The target is the FKBP-type PPIase domain of trigger factor from Pseudomonas fluorescens.

Target sequence: EDQLNIDFVGKVDGEAFAGGSAKGTQLVLGSNRMIPGFEDGLVGAKAGEERVLNLEFPADYQNLDLAGKAAEFTVTVNSVSEPKLP

Starting nanobody, numbered sequentially along the chain: QVQLVESGGGLVQPGGSLRLSCVASGFTFDSDPHIRMGWFRQAPGKEREGLSIINTNGGEYTSYSDSVKGRFTISRDNAKNTVYLQMNSLKPEDTAVYYCVAFDAFFVSYSAYWGQGTQVTVSS

The predicted pose of the binder on its target:
Amino acid sequence: EDQLNIDFVGKVDGEAFAGGSAKGTQLVLGSNRMIPGFEDGLVGAKAGEERVLNLEFPADYQNLDLAGKAAEFTVTVNSVSEPKLP
Amino acid sequence: QVQLVESGGGLVQPGGSLRLSCVASGFTFDSDPHIRMGWFRQAPGKEREGLSIINTNGGEYTSYSDSVKGRFTISRDNAKNTVYLQMNSLKPEDTAVYYCVAFDAFFVSYSAYWGQGTQVTVSS
């Protein structure tokens, strides 16, 4: 499973929201730590690539302000590496 | 080793009030500006329902579901690492197990820490 370093900007109704953006985030694809569809949308991505993901927060999402809302994430892949085993 | 422990549940008559408490350990409210605390509930045979969230650092920010807005108030005491849910004008429909939750709002994560729950029963 690839490990990515990504930047992303999330928007709900065209507006960036608190906690929806990050720079330099490490993510192991297949870890299932992100909301549904986020990791799947990055499968096969290469360094330097930008992807736009149109996702929906689960209805039972822990952040009540986002639960059930559609969001658009613009993701920039900074690097791709094989995950390091502990 | 994050733990959330709820208390304050019980039996109450319709129209009554209860105050729930949730003591957090394994982290400190003031240490991470991205942490949110919140309350969920689950009635028998129903899906979990989010009720309220609060930030743990900086100026106070709260949000409520429409189902409890105006009746329930979330608050915190950072010196005690504790959040509260003041529940007023309770109805039989509020009968449920109430859970405290902690999550990182910054990471767009689907995972959270959950307490074991405290039962609230609203009945004559």

All structures and changes in binding described here are computed predictions, and none has been checked by experiment.

## Mutant 1: position 108

The starting nanobody is the first reference. Its CDR3 residue Val108 nestles against target Phe8, Phe57 and Phe73 and hydrogen-bonds to Ile35, backbone to backbone. What does threonine in place of Val108 do?

Result: Predicted affinity decreases, and no reliable pose emerges. Threonine is shaped like valine, so the likely cost is putting a hydroxyl in an oily pocket.

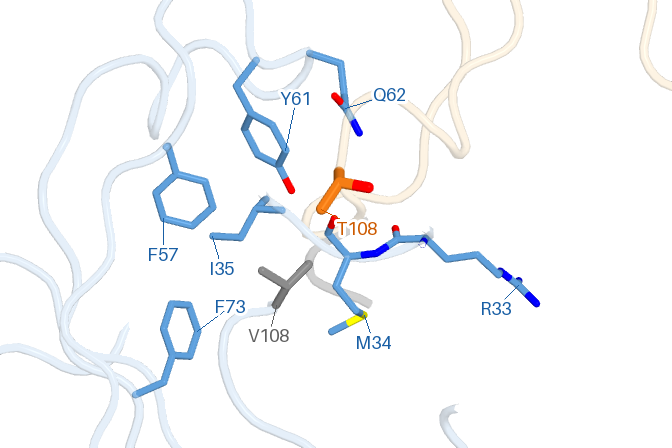
Threonine (orange) in place of Val108 (gray) is laid onto the reference pose near target Ile35, Phe57 and Phe73 (blue). Only one of the repeated predictions is pictured each time, with dashes for its possible hydrogen bonds; a bond that most other predictions lack is treated as absent in the text.

## Mutant 2: position 110

Binder Tyr110 touches target Pro58 and Tyr61, hydrogen-bonds to Asp60 and pairs its backbone with that of Arg33. How does proline in place of Tyr110 fare?

Result: It comes out behind in the prediction, with an uncertain pose. Proline lacks an amide hydrogen and restricts the chain, which may disrupt the backbone pairing.

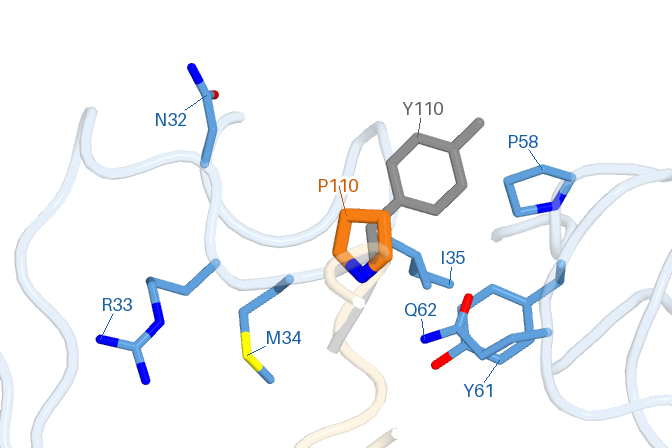
Proline replaces Tyr110 near target Arg33, Pro58 and Tyr61.

## Mutant 3: position 103

Binder Phe103 rests against target Gln62 and Asn63. What follows from asparagine in place of Phe103?

Result: Predicted affinity decreases. The mutant cannot be placed confidently, but a broad ring may cover this loop better than a small amide can.

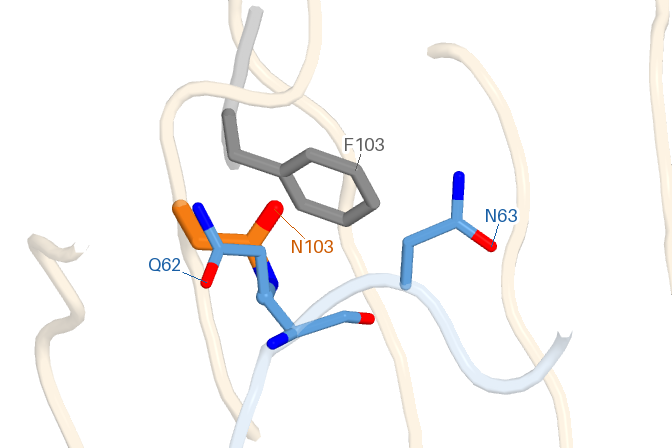
Asparagine replaces Phe103 beside target Gln62 and Asn63.

## Mutant 4: position 109

The backbone of binder Ser109 hydrogen-bonds to target Tyr61 and Gln62. What happens with glycine in place of Ser109?

Result: Predicted affinity increases greatly, and this mutant becomes the reference. Glycine keeps those bonds while its neighbors adjust. Binder Val108 switches its backbone bond from target Ile35 to Tyr61, binder Tyr110 gains contact with target Met34 but loses its bond to Asp60, and binder Ser111 bonds target Gln62 through its side chain instead of its backbone. Glycine's flexibility may help this version of the loop settle.

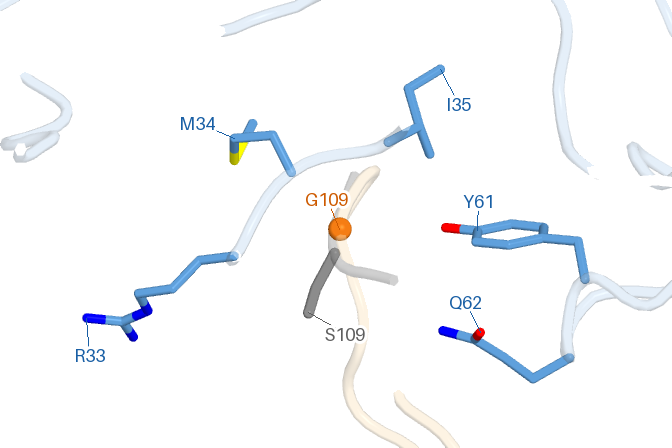
Glycine replaces Ser109 near target Tyr61 and Gln62.

## Mutant 5: positions 107, 110 and 111

Binder Phe107 now touches target Met34, and its backbone bonds to target Tyr61. Binder Tyr110 lies against target Met34, Ile35, Pro36 and Tyr61, and binder Ser111 bonds to target Gln62. What comes of combining serine in place of Phe107, leucine in place of Tyr110 and aspartate in place of Ser111?

Result: The combination comes out ahead in the prediction and becomes the reference. Ser107 keeps the backbone bond, Leu110 fits against target Arg33, Met34, Ile35 and Tyr61, and Asp111 forms a salt bridge with target Arg33. Charge pairing and a closer fit could both help, but their shares cannot be separated here.

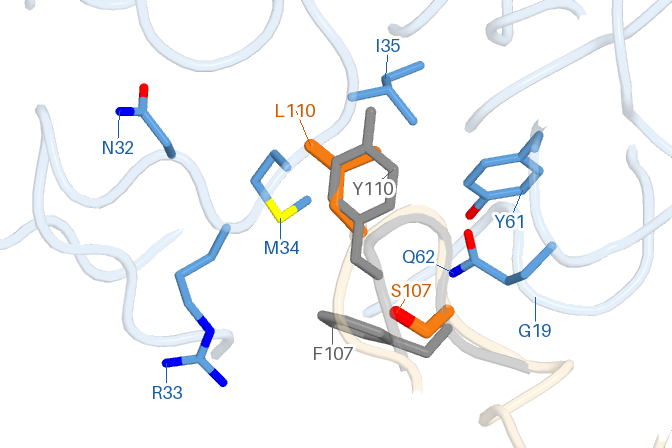
Leucine replaces Tyr110 and serine replaces Phe107 near target Arg33, Met34 and Tyr61.

## Mutant 6: position 109

Binder Gly109 holds target Tyr61 and Gln62 through backbone hydrogen bonds. What does serine in place of Gly109 do in the present loop?

Result: Predicted affinity is essentially unchanged, so glycine stays. Serine keeps these bonds and also reaches the backbone of target Arg33. Glycine's earlier advantage apparently depends on the neighboring residues.

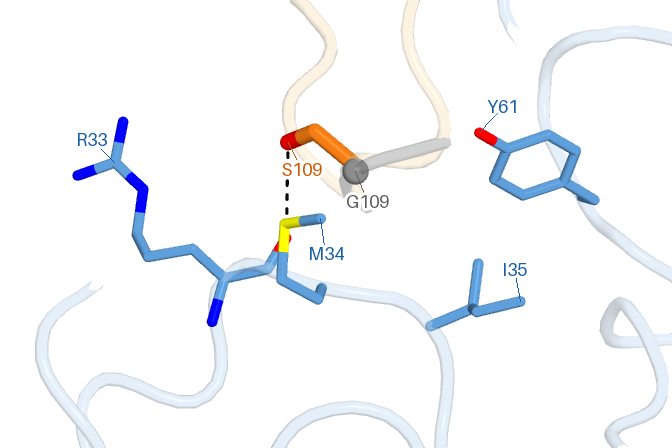
Serine replaces Gly109 near target Arg33 and Tyr61.

## Mutant 7: position 107

Binder Ser107 bonds to target Tyr61 through its backbone. How does threonine in place of Ser107 compare?

Result: The two are about level in the prediction, and serine stays. Threonine only grazes target Gly19 and Tyr61, suggesting that its extra methyl has little to rest on.

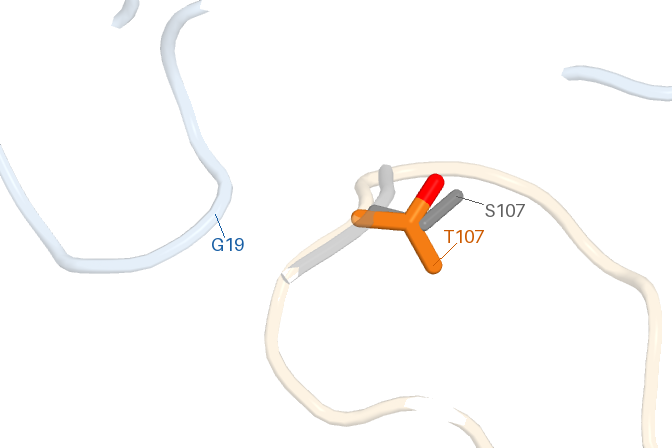
Threonine replaces Ser107 near target Gly19.

## Mutant 8: position 111

Binder Asp111 pairs with the positive charge of target Arg33, and its backbone bonds to target Gln62. What is the effect of proline in place of Asp111?

Result: Predicted affinity decreases sharply, leaving no dependable pose. Proline removes the charge and probably also distorts the loop.

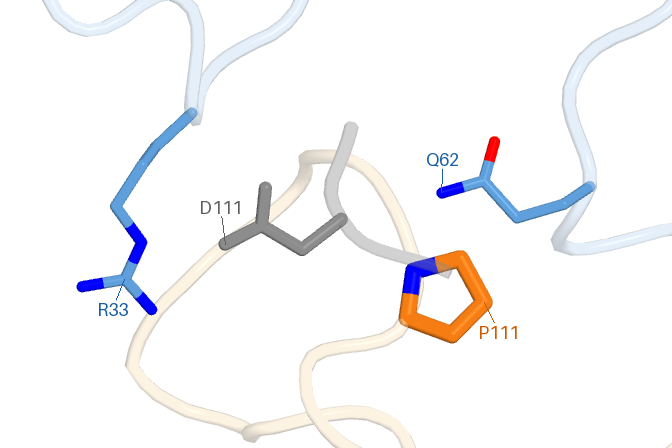
Proline replaces Asp111 near target Arg33 and Gln62.

## Mutant 9: position 111

Consider the same contacts with target Arg33 and Gln62. What about asparagine in place of Asp111?

Result: The mutant comes out behind in the prediction. Asn111 makes no salt bridge and merely brushes target Gln62. Because asparagine closely matches aspartate in size, the negative charge is probably what matters.

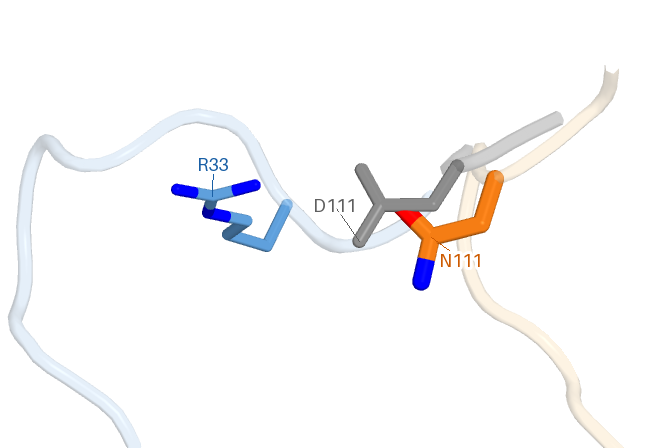
Asparagine replaces Asp111 beside target Arg33.

## Mutant 10: position 112

Binder Ala112 sits against target Gln62. How does methionine in place of Ala112 perform?

Result: Predicted affinity decreases. Methionine still touches Gln62, but the binder's framework residue Phe40 loses contact with target Asp60. The longer side chain may nudge the surfaces apart.

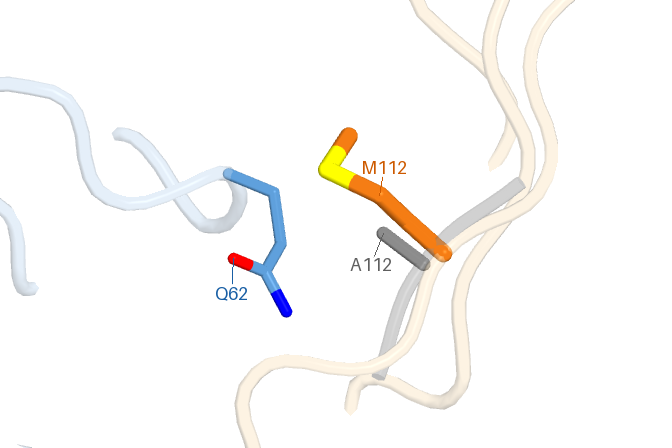
Methionine replaces Ala112 beside target Gln62.

## Mutant 11: position 110

Binder Leu110 lies against target Arg33, Met34, Ile35 and Tyr61. What does asparagine in place of Leu110 bring?

Result: It comes out behind in the prediction. Asparagine hydrogen-bonds to the target backbone at Asn32 and Met34 but keeps its packing only with Arg33, and binder Ser107 loses its bond to target Tyr61. The new polar contacts seem not to repay the lost hydrophobic burial.

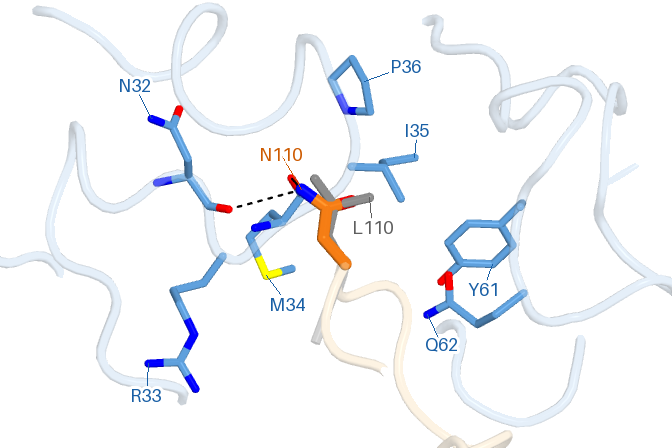
Asparagine replaces Leu110 near target Asn32, Arg33 and Met34.

## Mutant 12: position 108

Binder Val108 occupies the pocket of target Phe8, Phe17, Phe57 and Phe73, its backbone again bonded to target Ile35. What happens with tyrosine in place of Val108?

Result: Predicted affinity decreases greatly. Tyrosine reaches further, to target Gly19, Gly20 and Leu66, and hydrogen-bonds to the glycines. However, the Ile35 bond disappears, as does the bond from binder Ser107 to target Tyr61. The large ring probably levers the loop out of position.

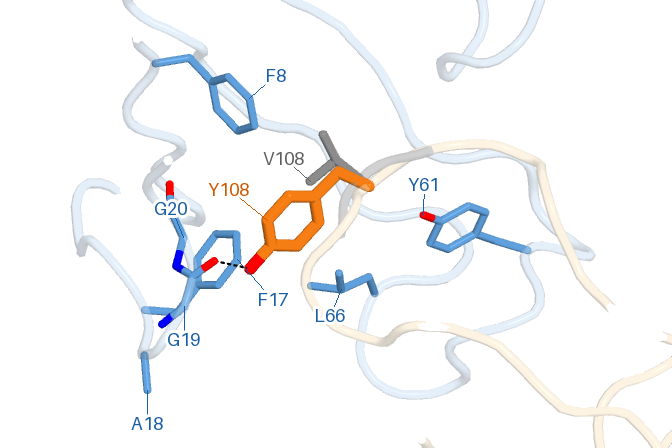
Tyrosine replaces Val108 among target Phe8, Phe17, Gly19 and Gly20.

## Mutant 13: position 106

Binder Phe106 leans on target Ala18 and Gly19. How does methionine in place of Phe106 fare?

Result: Predicted affinity holds about steady, and phenylalanine stays. Methionine covers the same residues, so this contact seems not to need a ring.

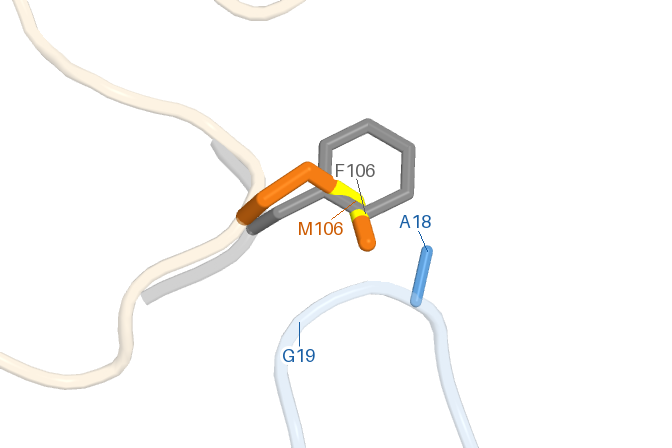
Methionine replaces Phe106 beside target Ala18 and Gly19.

## Mutant 14: position 108

Binder Val108 remains among target Phe8, Phe17, Phe57 and Phe73. What does isoleucine in place of Val108 do?

Result: Predicted affinity increases, making this mutant the reference. Isoleucine adds contact with target Met34 and Phe38 and preserves the backbone bond to Ile35, although binder Phe106 slips off target Gly19. One extra carbon appears to fill spare room in the pocket.

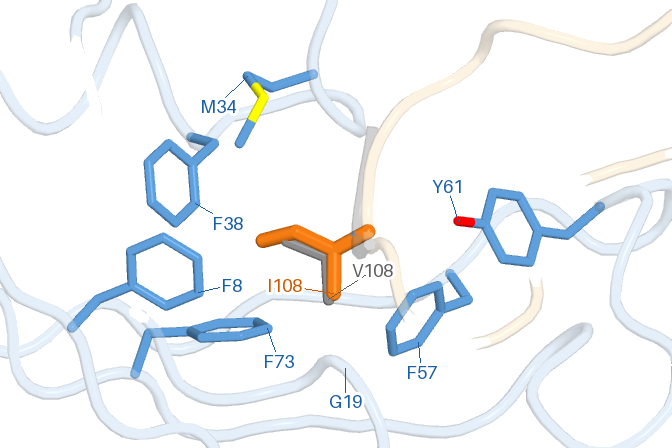
Isoleucine replaces Val108 among target Phe8, Met34, Phe38, Phe57 and Phe73.

## Mutant 15: positions 53, 108 and 111

Binder Ile53, in CDR2, touches target Leu64, while binder Ile108 fills the pocket and Asp111 pairs with target Arg33. What follows from lysine in place of Ile53, tryptophan in place of Ile108 and tyrosine in place of Asp111?

Result: This mutant comes out far behind in the prediction, without a trustworthy pose. A charge beside leucine, an overfilled pocket and a missing salt bridge could each contribute.

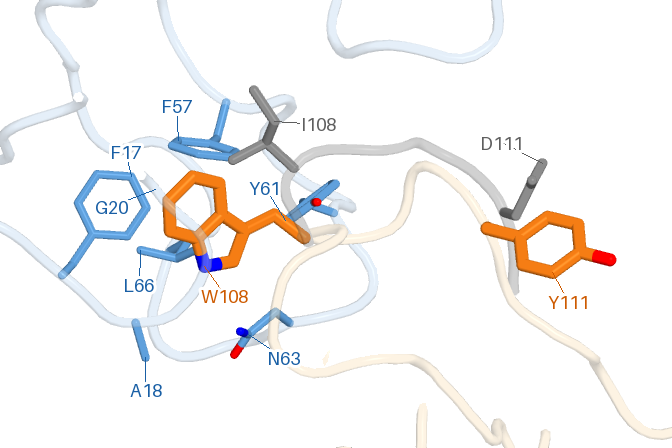
Tryptophan in place of Ile108 and tyrosine in place of Asp111 are laid onto the reference pose, with target Phe17, Phe57 and Tyr61 shown.

## Mutant 16: position 110

Binder Leu110 still contacts target Arg33, Met34, Ile35 and Tyr61. How does phenylalanine in place of Leu110 compare?

Result: Predicted affinity decreases steeply. The ring gains target Pro36 and Pro58 but no longer packs against Arg33. Binder Asp111 loses its backbone bond to target Gln62, and binder Arg36 its salt bridge with target Asp65. The rigid ring may shift how the whole nanobody sits.

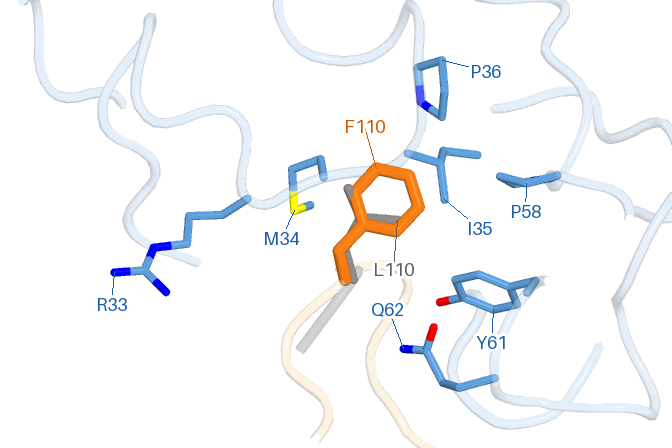
Phenylalanine replaces Leu110 near target Arg33, Pro36, Pro58 and Tyr61.

## Mutant 17: position 112

The methyl of binder Ala112 rests on target Gln62. What is the effect of asparagine in place of Ala112?

Result: The prediction puts it far behind. Asparagine hydrogen-bonds to Gln62, but binder Asp111 loses its backbone bond to that residue. Together with the methionine mutant, this suggests that space here is tight.

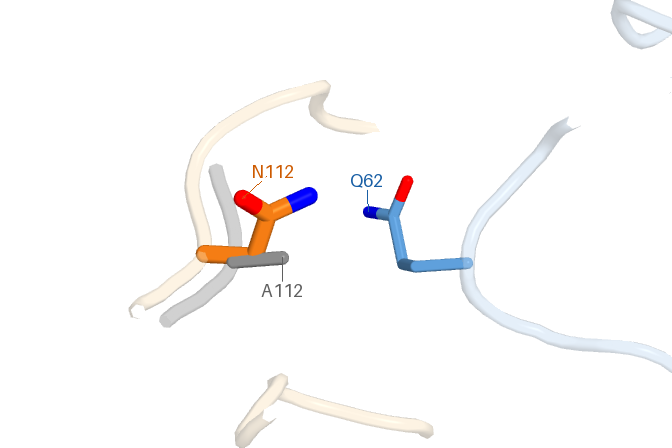
Asparagine replaces Ala112 beside target Gln62.

## Mutant 18: positions 61, 103 and 106

The binder's own Tyr61, in CDR2, touches and hydrogen-bonds to target Asp65. Binder Phe103 covers target Gln62 and Asn63, and binder Phe106 meets target Ala18. What happens with glutamine in place of Tyr61, serine in place of Phe103 and leucine in place of Phe106?

Result: Predicted affinity decreases greatly. Gln61 finds no lasting partner, Ser103 touches only target Gln62, and Leu106 moves to target Gly19. Binder Arg36 also parts from target Asp65. A looser hold on that target loop is a plausible cause, though no single substitution can be blamed.

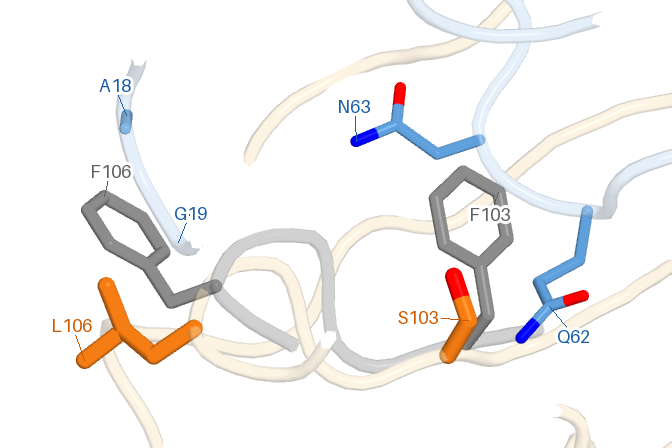
Serine replaces Phe103 and leucine replaces Phe106 near target Ala18, Gly19, Gln62 and Asn63.

## Mutant 19: positions 107, 108 and 112

Binder Ser107 bonds to target Tyr61, binder Ile108 fills the pocket, and binder Ala112 meets target Gln62. What comes of phenylalanine in place of Ser107, valine in place of Ile108 and lysine in place of Ala112?

Result: The combination comes out far behind in the prediction. Phe107 trades its backbone bond for contact with target Met34, Val108 loses target Met34, Phe38 and the Ile35 bond, and Lys112 still touches target Gln62. The salt bridge from binder Arg36 to target Asp65 also breaks. Valine alone trails isoleucine, and the added bulk at 107 and 112 may deepen the loss.

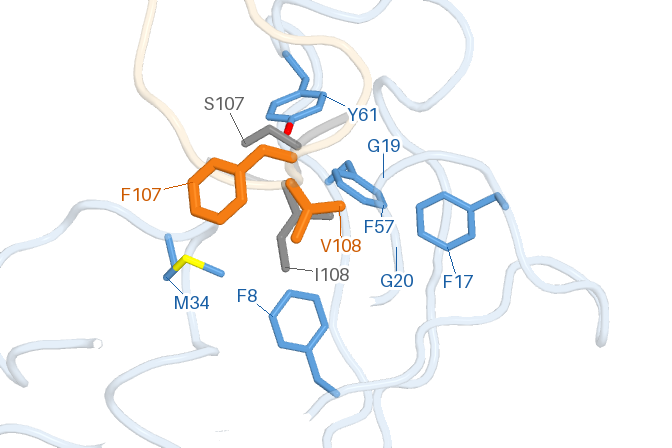
Valine replaces Ile108 and phenylalanine replaces Ser107 near target Phe8, Phe17, Met34 and Tyr61.

## What the target asks of a binder

Mutant 14 is the best design overall. It carries Ser107, Ile108, Gly109, Leu110 and Asp111, and comes out far ahead of the start in the prediction, with moderate confidence in its modelled interface.

Its sequence: QVQLVESGGGLVQPGGSLRLSCVASGFTFDSDPHIRMGWFRQAPGKEREGLSIINTNGGEYTSYSDSVKGRFTISRDNAKNTVYLQMNSLKPEDTAVYYCVAFDAFSIGLDAYWGQGTQVTVSS

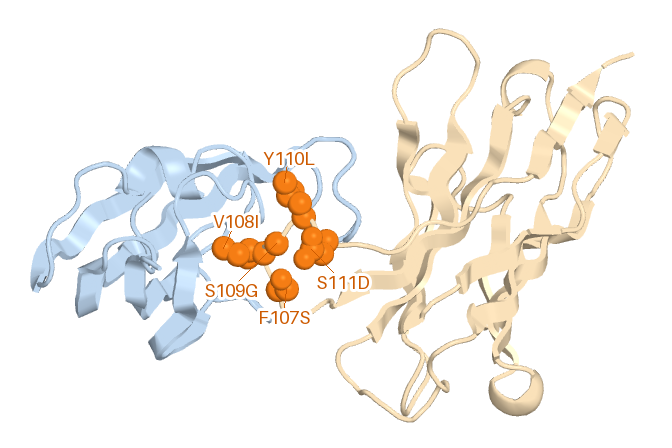
The whole complex shows the target in pale blue and the binder in pale orange, with side chains that differ from the start as orange spheres.

The predictions favor a CDR3 that fills the target's hydrophobic surfaces while keeping its backbone bonds to target Arg33, Ile35, Tyr61 and Gln62. Binder position 108 does best with isoleucine in the phenylalanine-lined pocket, 110 with leucine, and 111 with a negative charge facing target Arg33. Phenylalanine is favored at 103 and small alanine at 112. There is more freedom at 106 (phenylalanine or methionine), 107 (serine or threonine) and 109 (glycine or, with suitable neighbors, serine).

Outside CDR3, binder Arg36, Tyr61 and Ser63 engage target Asp65, binder Phe40 and Arg48 meet target Asp60, and binder Ile53 covers target Leu64, though none of these is tested alone.

The predictions disfavor polar or aromatic side chains at 108 and 110, proline at 110 or 111, loss of the charge at 111 and added bulk at 112. A larger side chain appears to help only when it leaves the loop's backbone bonds intact.